# Tuning an antibody against a DUF2470 protein

The starting design is an antibody Fv modelled against a DUF2470 domain-containing protein from a Gammaproteobacteria bacterium. All structures and binding effects here are computed, not measured, and may be mistaken.

Target: MKKLSEDDKDGIIEHMNSDHPDAVLLYLRHYAKLPLSESGVIVDVEENEIKVKATIRNKNSGELKNAMVVIPLIRRVETIKEAEHVMVEMFLAAKKALEV

Starting design: VH: QVQLVQSGAEVKKPGASVKVSCKASGYISTYKYLSWVRQAPGQGIEWMGWINLNSGDTNYAQKVQGRVTMTTDRSTSTAYMDLRSLRSDDTAVYYCARQLRIYDESTGKLIYDMVWGQGTTVTVSS VL: DVVMTQSPLSLPVTLGQPASISCRSSQSLLGSYGINLLNWFQQRPGQSPRRLIYKASSRASGVPDRFSGSGSGTDFTLKISRVEAEDVGFYYCMQSLEGPWTFGGGTKVEIK

A model of the two together, with the target as the first chain:
């Protein structure tokens, strides 16, 4: 089974966290069903999922807490181009669903 | 901080085997691979292979393929490199090394680092 | 395998003067997003290697700013702007674009 190299994963992670933190936030709010998420940092990428360190506000106390969140990709990816296409598709779908 | 502590020096005869350990301490990195390299006296650094610490999957350098086995014991956070059918040109310092991808909560950013074990001297002499 | 060629093999330097080490790869190390997957390591006598530079030009944590990396594709340079006595040792480039990782032959830096 073809797999992303660790250097491919580092490139994807750095690109998304630096240039697309808004997309990461929408992934948390839409796909992870965490509407009180305030920010997120992708810490790992696999062919079928990403892992995000999320900062989430507790609706009762108002306190911010960090949590590790696994977000499944909508389909398996084996190349950087495939990963980029899937992440853009997920962003646009989340943006539409959340009406932002 | 992550530290890699290796087992002690070994003296072996040709044809024997050696098993070097590499124990990690500190918190878990999201980067899953650990590499083994060696450095013969007065020579450069040669990559021997790597192991995925989660799956146990391995990739070995062609020069040692068939003679090396890399394993991991997740319960003790220890990786092992077993080199068989030793020859005099296997005399080297053996290192484990690990790239780290660590979330820094104080900055909210990822830190990329690399940690080396202290080295294990293996001497193969008749 | 990607072949890494380092020059010079020996570099005697005068304290306080600059030093420059070259590394050439047999294929481009330019990965995704325009990132060069080239590392520089320092190995002081009797010690484990430590990483000085990653991604061709990024200094690792705790590395003094007198060390800098440059280059792209197949040609890379490590510079020490003002050599200090503690900089004596071996320096290696390493490509991390693909397995197996391969290293340059090393450059011995010593004070003349």
């Amino acid at each position: 089974m073809k797999k992303l190299s660790e250097d491919d994963k580092d490139g994807i992670i750095e690109h998304m966290n630096s240039d697309h933190p808004d997309a990461v936030l929408l992934y948390l709010r839409h796909y992870a069903k965490l509407p009180l998420s305030e920010s997120g940092v992708i810490v790992d990428v696999e062919e079928n999922e990403i892992k995000v360190k999320a900062t989430i506000r507790n609706k009762n106390s108002g306190e911010l807490k960090n949590a590790m969140v696994v977000i499944p990709l909508i389909r398996r990816v084996e190349t950087i181009k495939e990963a980029e296409h899937v992440m853009v598709e997920m962003f646009l779908a989340a943006k539409k669903a959340l009406e932002v | 901080q992550v530290q890699l502590v290796q087992s002690g020096a070994e003296v072996k005869k040709p044809g024997a085997s050696v098993k070097v350990s590499c124990k990690a301490s500190g918190y878990i990195s999201t980067y899953k691979y650990l590499s083994w390299v060696r450095q013969a006296p007065g020579q450069g650094i040669e990559w021997m292979g790597w192991i995925n610490l989660n799956s146990g999957d391995t990739n070995y350098a062609q020069k040692v393929q068939g003679r090396v086995t890399m394993t991991t014991d997740r319960s003790t956070s220890t990786a092992y490199m077993d080199l068989r059918s030793l020859r005099s040109d296997d005399t080297a310092v053996y290192y484990c090394a690990r790239q780290l991808r660590i979330y820094d909560e104080s900055t909210g950013k990822l830190i990329y680092d690399m940690v080396w074990g202290q080295g294990t001297t293996v001497t193969v002499s008749s | 395998d990607v072949v890494m060629t380092q020059s010079p093999l020996s570099l005697p330097v005068t304290l306080g003067q600059p030093a420059s080490i070259s590394c050439r790869s047999s294929q481009s190390l330019l990965g995704s997003y325009g990132i060069n997957l080239l590392n520089w390591f320092q190995q002081r006598p009797g010690q484990s290697p430590r990483r000085l530079i990653y991604k061709a030009s990024s200094r690792a944590s705790g590395v003094p700013d007198r060390f800098s990396g440059s280059g792209s594709g197949t040609d890379f340079t490590l510079k020490i702007s003002r050599v200090e006595a503690e900089d004596v040792g071996f320096y290696y480039c390493m490509q991390s674009l693909e397995g197996p990782w391969t290293f340059g032959g090393g450059t011995k830096v010593e004070i003349k």

Numbering runs sequentially along each chain. The heavy chain spans an acidic target helix, carrying Glu6, Asp7 and Asp10, and a strand carrying Val43 and Asp44. The light chain lies along the same helix and reaches target Ile80. Each round modifies the current lead, initially this design.

## The heavy-chain loops on the helix and strand

Round 1 makes the heavy-chain replacements K32R/R101S. Lys32 forms salt bridges with target Asp44 and Glu46, and Arg101 with target Glu6, Asp10 and Asp44. The variant is predicted to bind far worse and is dropped. No reliable pose emerges. Since position 32 keeps its charge, losing Arg101 is the likelier cause.

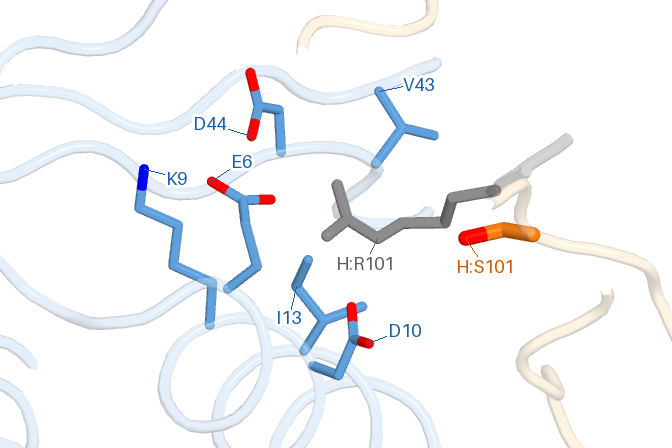
Heavy-chain R101S on the earlier pose near target Glu6, Asp10 and Asp44, with the old side chain gray, the new orange and the target blue. The close-ups each come from a single predicted structure, whose polar contacts are dashed; the text counts only contacts that most of the models share.

Round 2 tries heavy-chain Y103F/Y112L. Tyr103 rests against target Val41, Val43 and Lys53, and Tyr112 against target Asp10. Predicted binding is far worse, so both tyrosines stay. The complex cannot be modelled confidently; either hydroxyl, or the ring at 112, might matter.

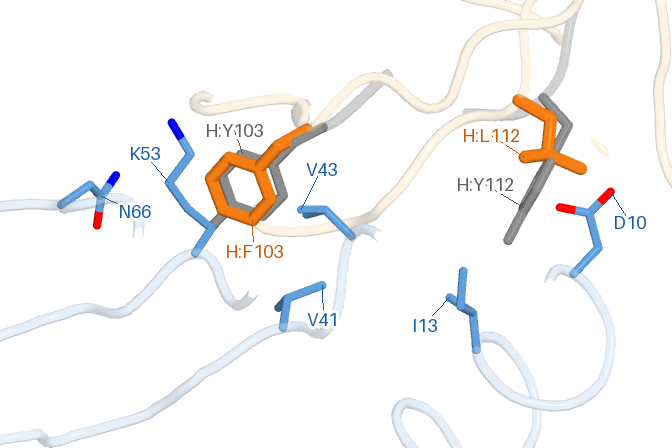
Heavy-chain Y103F/Y112L with target Asp10, Val41, Val43 and Lys53.

Round 3 combines heavy-chain Y31V/D57E/L110V. Tyr31 touches target Glu6, Asp57 has no steady partner, and Leu110 covers target Val43. This design is predicted to bind far worse and is set aside. Its placement is uncertain, so contacts offer no explanation.

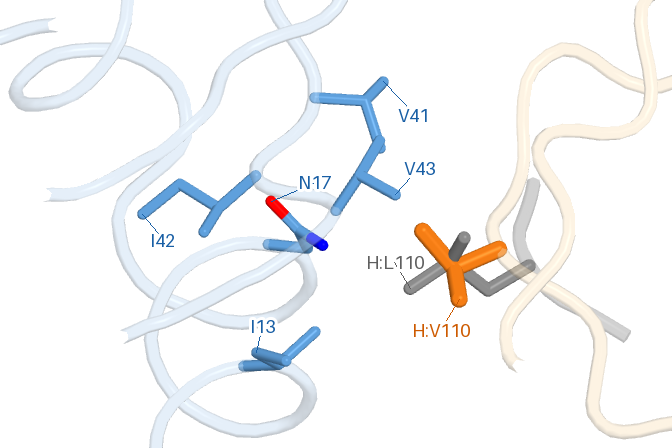
Heavy-chain L110V beside target Ile13, Val41 and Val43.

Round 4 pairs heavy-chain K32Q with light-chain L97I. The lysine bridges to target Asp44 and Glu46, while the leucine grazes target Asp7. The pair is predicted to bind worse, leaving the current lead unchanged. There is no dependable pose, but neutral glutamine plausibly suits two carboxylates less well than lysine.

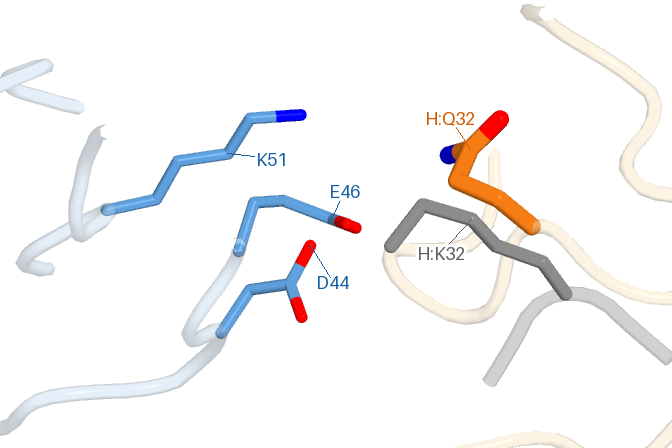
Heavy-chain K32Q with target Asp44, Glu46 and Lys51.

Round 5 takes heavy-chain Y31V/D57E alone, replacing the tyrosine on target Glu6 and the unengaged aspartate. It is predicted to bind better and becomes the current lead. Val31 still touches target Glu6, and Glu57 gains a salt bridge to target Lys3, although heavy-chain Lys32 now sits near the like-charged target Lys51. Glutamate's longer reach may help, but neither replacement is isolated. The comparison with round 3 shows that heavy-chain L110V is harmful in this background.

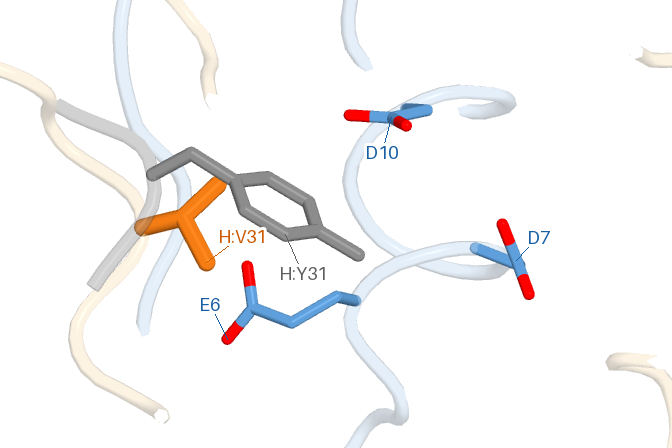
Heavy-chain Y31V beside target Glu6, Asp7 and Asp10.

## CDR-H3 and the acidic cluster

Round 6 introduces heavy-chain R101V/L110S. Besides its salt bridges, Arg101 leans on target Ile13; Leu110 meets target Val43. The prediction is far worse binding, and neither is kept. No pose is trustworthy, but the changes probably sacrifice both charge pairing and hydrophobic cover.

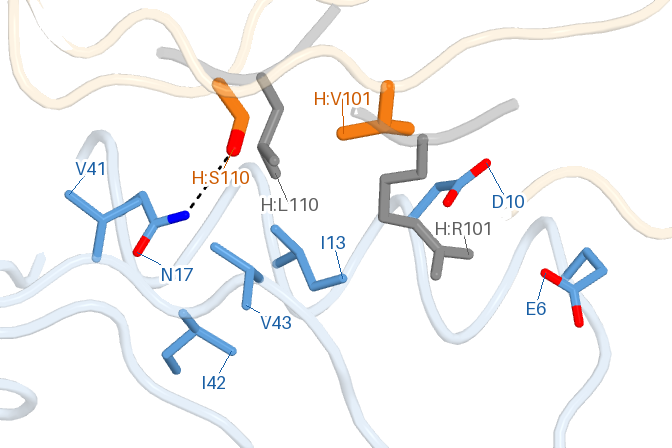
Heavy-chain R101V/L110S with target Glu6, Asp10, Ile13 and Val43.

In round 7, heavy-chain R101E accompanies light-chain L37Y. The arginine sits among the target's acids, and the leucine against target Asp7. Predicted to bind far worse, the variant is discarded. Its pose is unresolved, though glutamate would be expected to repel those acids.

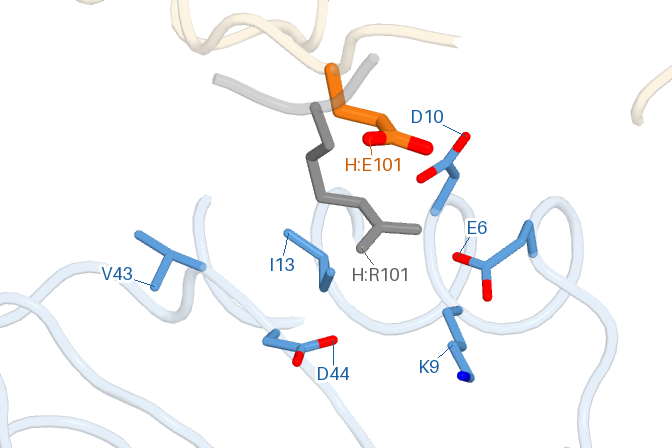
Heavy-chain R101E laid onto the earlier pose near target Glu6, Asp10 and Asp44.

Round 8 joins heavy-chain R101F/Y103G to light-chain I35L. Arg101 engages the acidic cluster, Tyr103 covers the strand, and Ile35 brushes target Glu14. Binding is predicted to be far worse, and the current lead stands. No convincing complex forms, perhaps because phenylalanine brings no charge and glycine no side chain to pack.

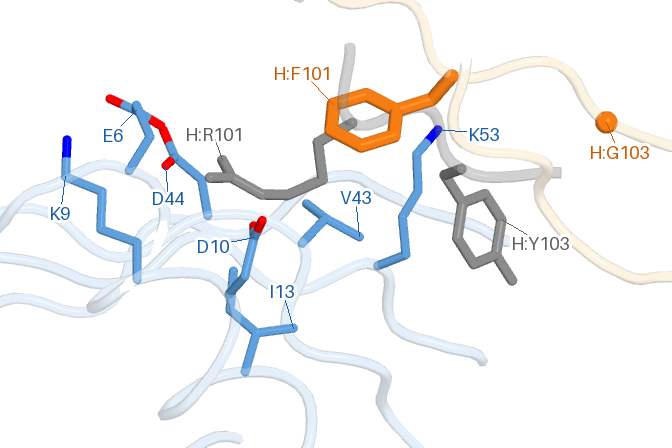
Heavy-chain R101F/Y103G on the earlier pose with target Asp10, Val43, Asp44 and Lys53.

## CDR-L1 and the heavy-chain packing sites

Round 9 tests heavy-chain Y33T with light-chain G31K. The tyrosine contacts target Glu6, while the glycine has no lasting contact. This design is predicted to bind far better and takes over as the current lead. Thr33 keeps the Glu6 contact, and Lys31 forms a salt bridge with target Asp8 while lying against target Ile80. Heavy-chain Lys32 adds a backbone hydrogen bond to target Glu6. The new charge pair, a closer fit around the smaller threonine, or both could explain the gain.

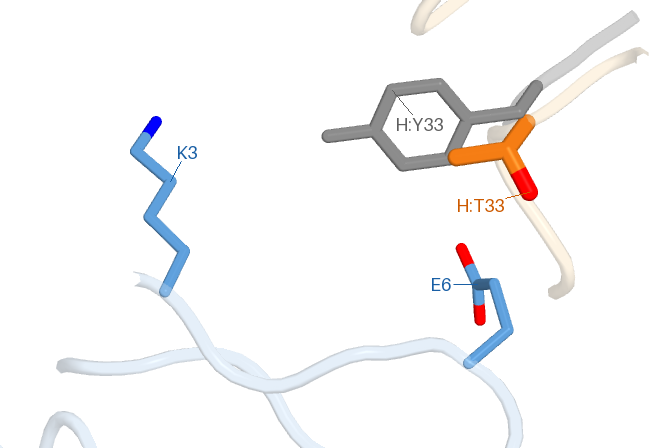
Heavy-chain Y33T with target Lys3 and Glu6.

Round 10 combines heavy-chain L110V with light-chain S32Y/P100T. Leu110 touches target Val43, Ser32 touches target Ile80, and Pro100 has no steady contact. Predicted binding is better, and all three carry forward. Val110 stays on Val43, Tyr32 spans target Ile80 and Lys81, and Thr100 remains unengaged; light-chain Tyr33 loses its contacts with target Glu84. The added ring may supply useful packing. Given round 3, L110V is apparently either tolerated or outweighed in these new surroundings.

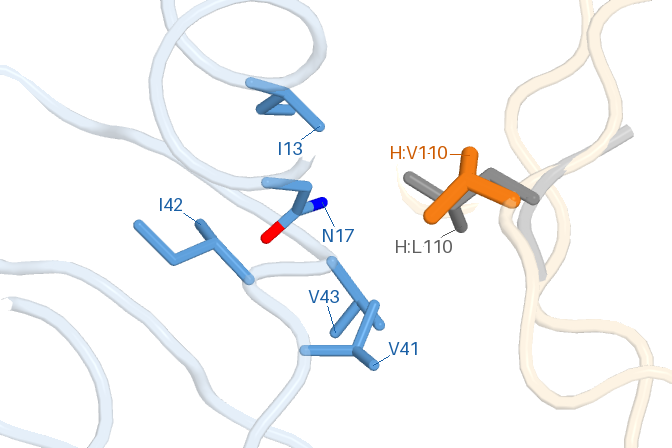
Heavy-chain L110V near target Ile13, Asn17 and Val43.

## Around the start of the target helix

Round 11 makes heavy-chain V31Y and light-chain G99M. The valine sits on target Glu6, and the glycine skims target Ser5. The result is predicted to bind worse and is not retained. Tyr31 adds a hydrogen bond to target Asp10, and other contacts appear, but Met99 finds no partner and heavy-chain Thr33 loses target Glu6. The larger ring may displace its own loop: added hydrogen bonds need not mean a better fit.

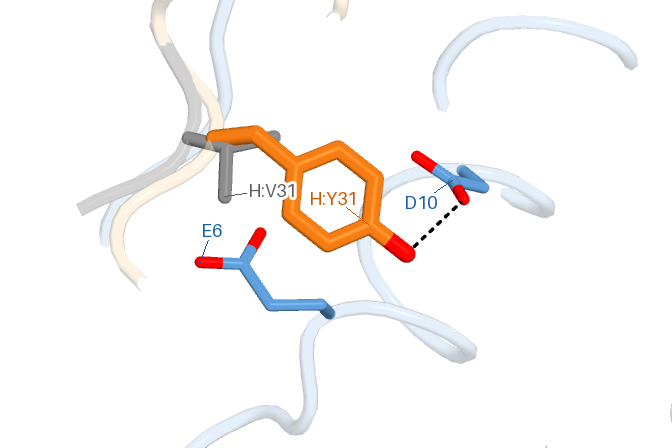
Heavy-chain V31Y beside target Glu6 and Asp10.

Round 12 changes two residues that hydrogen-bond to target Asp7, through heavy-chain Q99R and light-chain S96D. Worse binding is predicted, so the neutral pair stays. Arg99 makes a salt bridge with Asp7, but Asp96 puts a negative charge beside it, and heavy-chain Thr33 loses its backbone hydrogen bond to target Glu6. Repulsion and loop disturbance may outweigh the bridge.

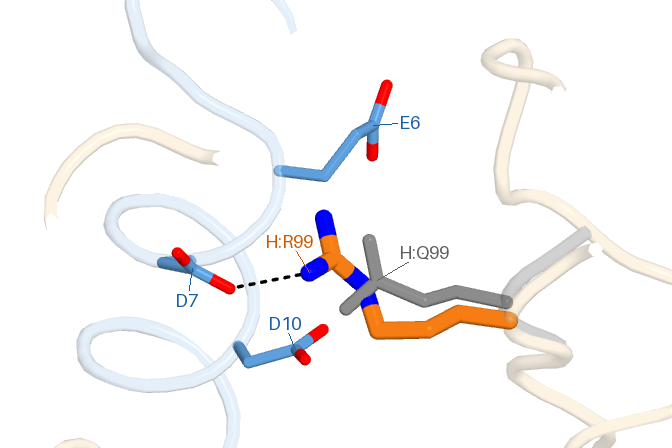
Heavy-chain Q99R with target Glu6, Asp7 and Asp10.

## Across the helix face and the strand

Round 13 tries heavy-chain V110P with light-chain L37G, replacing residues that rest on target Val43 and Asp7, respectively. The variant is predicted to bind far worse and is dropped. Proline makes only glancing contacts, glycine makes no steady ones, and heavy-chain Thr33 leaves target Glu6. Lost packing and altered backbone flexibility are plausible causes.

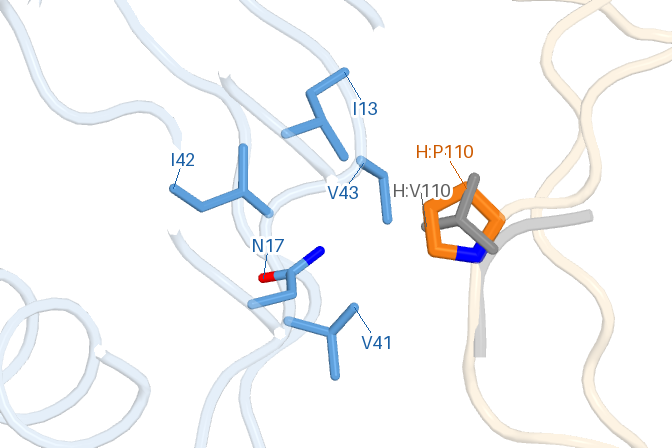
Heavy-chain V110P with target Ile13, Val41 and Val43.

Round 14 makes light-chain Y33T/G99Q. Tyr33 nestles among target Gly11, Ile12, His15 and Ile80, while Gly99 scarcely reaches target Ser5. It is predicted to bind worse, and the current lead holds. Gln99 now packs against Ser5, but the threonine retains only Ile80, suggesting it is too small to span both helices.

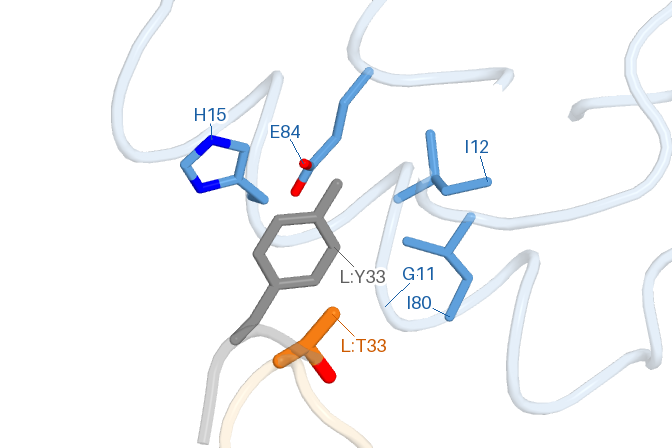
Light-chain Y33T among target Gly11, Ile12, His15 and Ile80.

Round 15 introduces heavy-chain R101D/Y112D. Arg101 pairs with the acidic cluster, and Tyr112 lies over target Asp10 and Glu14. With far worse binding predicted, both are rejected. The pose is uncertain, but repulsion from this acidic surface is a likely cause.

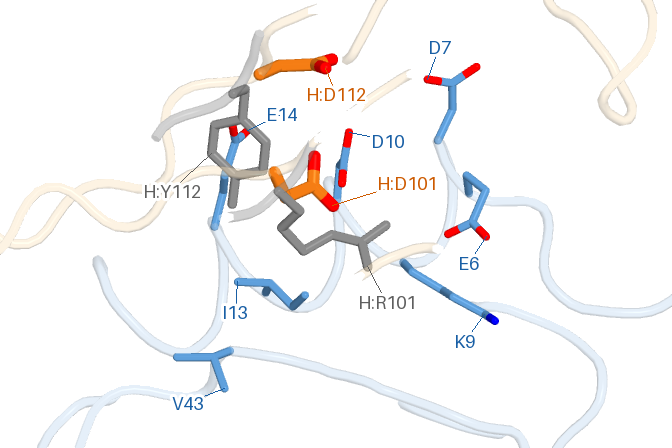
Heavy-chain R101D/Y112D on the earlier pose near target Glu6, Asp10 and Glu14.

Round 16 tests heavy-chain T30Y/R101N. Thr30 hydrogen-bonds to the backbone of target Val43 and touches target Asp44, one of Arg101's partners. The design is predicted to bind far worse and is not adopted. Tyr30 reaches target Lys51 and Met68 but gives up that hydrogen bond. Asn101 hydrogen-bonds to target Asp10 and the Val43 backbone, probably a poor exchange for the salt bridges.

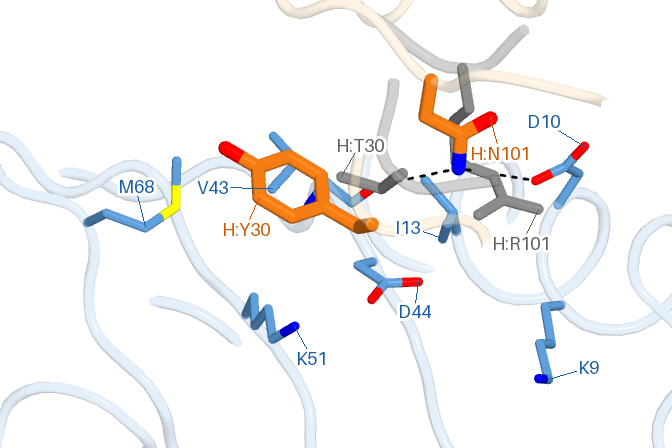
Heavy-chain T30Y/R101N with target Asp10, Val43, Asp44, Lys51 and Met68.

## The whole interface

The best design comes from round 10 and is predicted to bind far better than the start, with a confidently modelled interface. It carries heavy-chain Y31V/Y33T/D57E/L110V and light-chain G31K/S32Y/P100T.

Final design: VH: QVQLVQSGAEVKKPGASVKVSCKASGYISTVKTLSWVRQAPGQGIEWMGWINLNSGETNYAQKVQGRVTMTTDRSTSTAYMDLRSLRSDDTAVYYCARQLRIYDESTGKVIYDMVWGQGTTVTVSS VL: DVVMTQSPLSLPVTLGQPASISCRSSQSLLKYYGINLLNWFQQRPGQSPRRLIYKASSRASGVPDRFSGSGSGTDFTLKISRVEAEDVGFYYCMQSLEGTWTFGGGTKVEIK

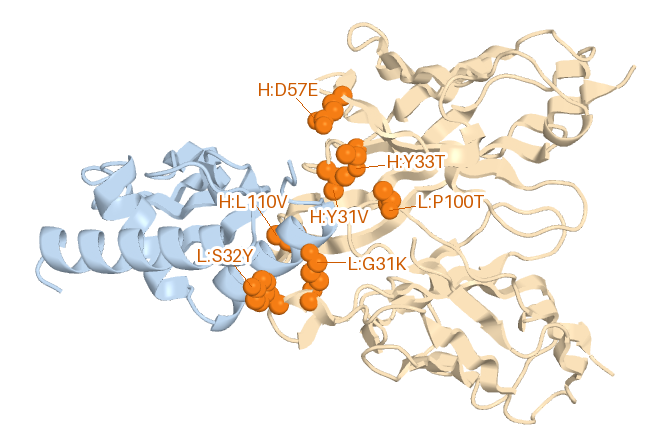
The final complex, with the target pale blue, the binder pale orange and side chains that differ from the start as orange spheres.

The predictions favor positive side chains facing the target's acids: heavy-chain Arg101 at Glu6, Asp10 and Asp44, heavy-chain Lys32 at Asp44 and Glu46, and light-chain Lys31 at Asp8. They also favor heavy-chain Glu57 reaching target Lys3, compact heavy-chain residues 31 and 33 around target Glu6, and neutral hydrogen bonding to target Asp7 from heavy-chain Gln99 and light-chain Ser96.

For packing, they favor tyrosines at heavy-chain 103 and 112 and light-chain 32 and 33, with aliphatic side chains at heavy-chain 110 and light-chain 37. They disfavor replacing heavy-chain Arg101, adding acids beside the target's acids, and cutting packing residues down to glycine or serine. Because replacements come in groups, most of these single-position preferences remain inferences.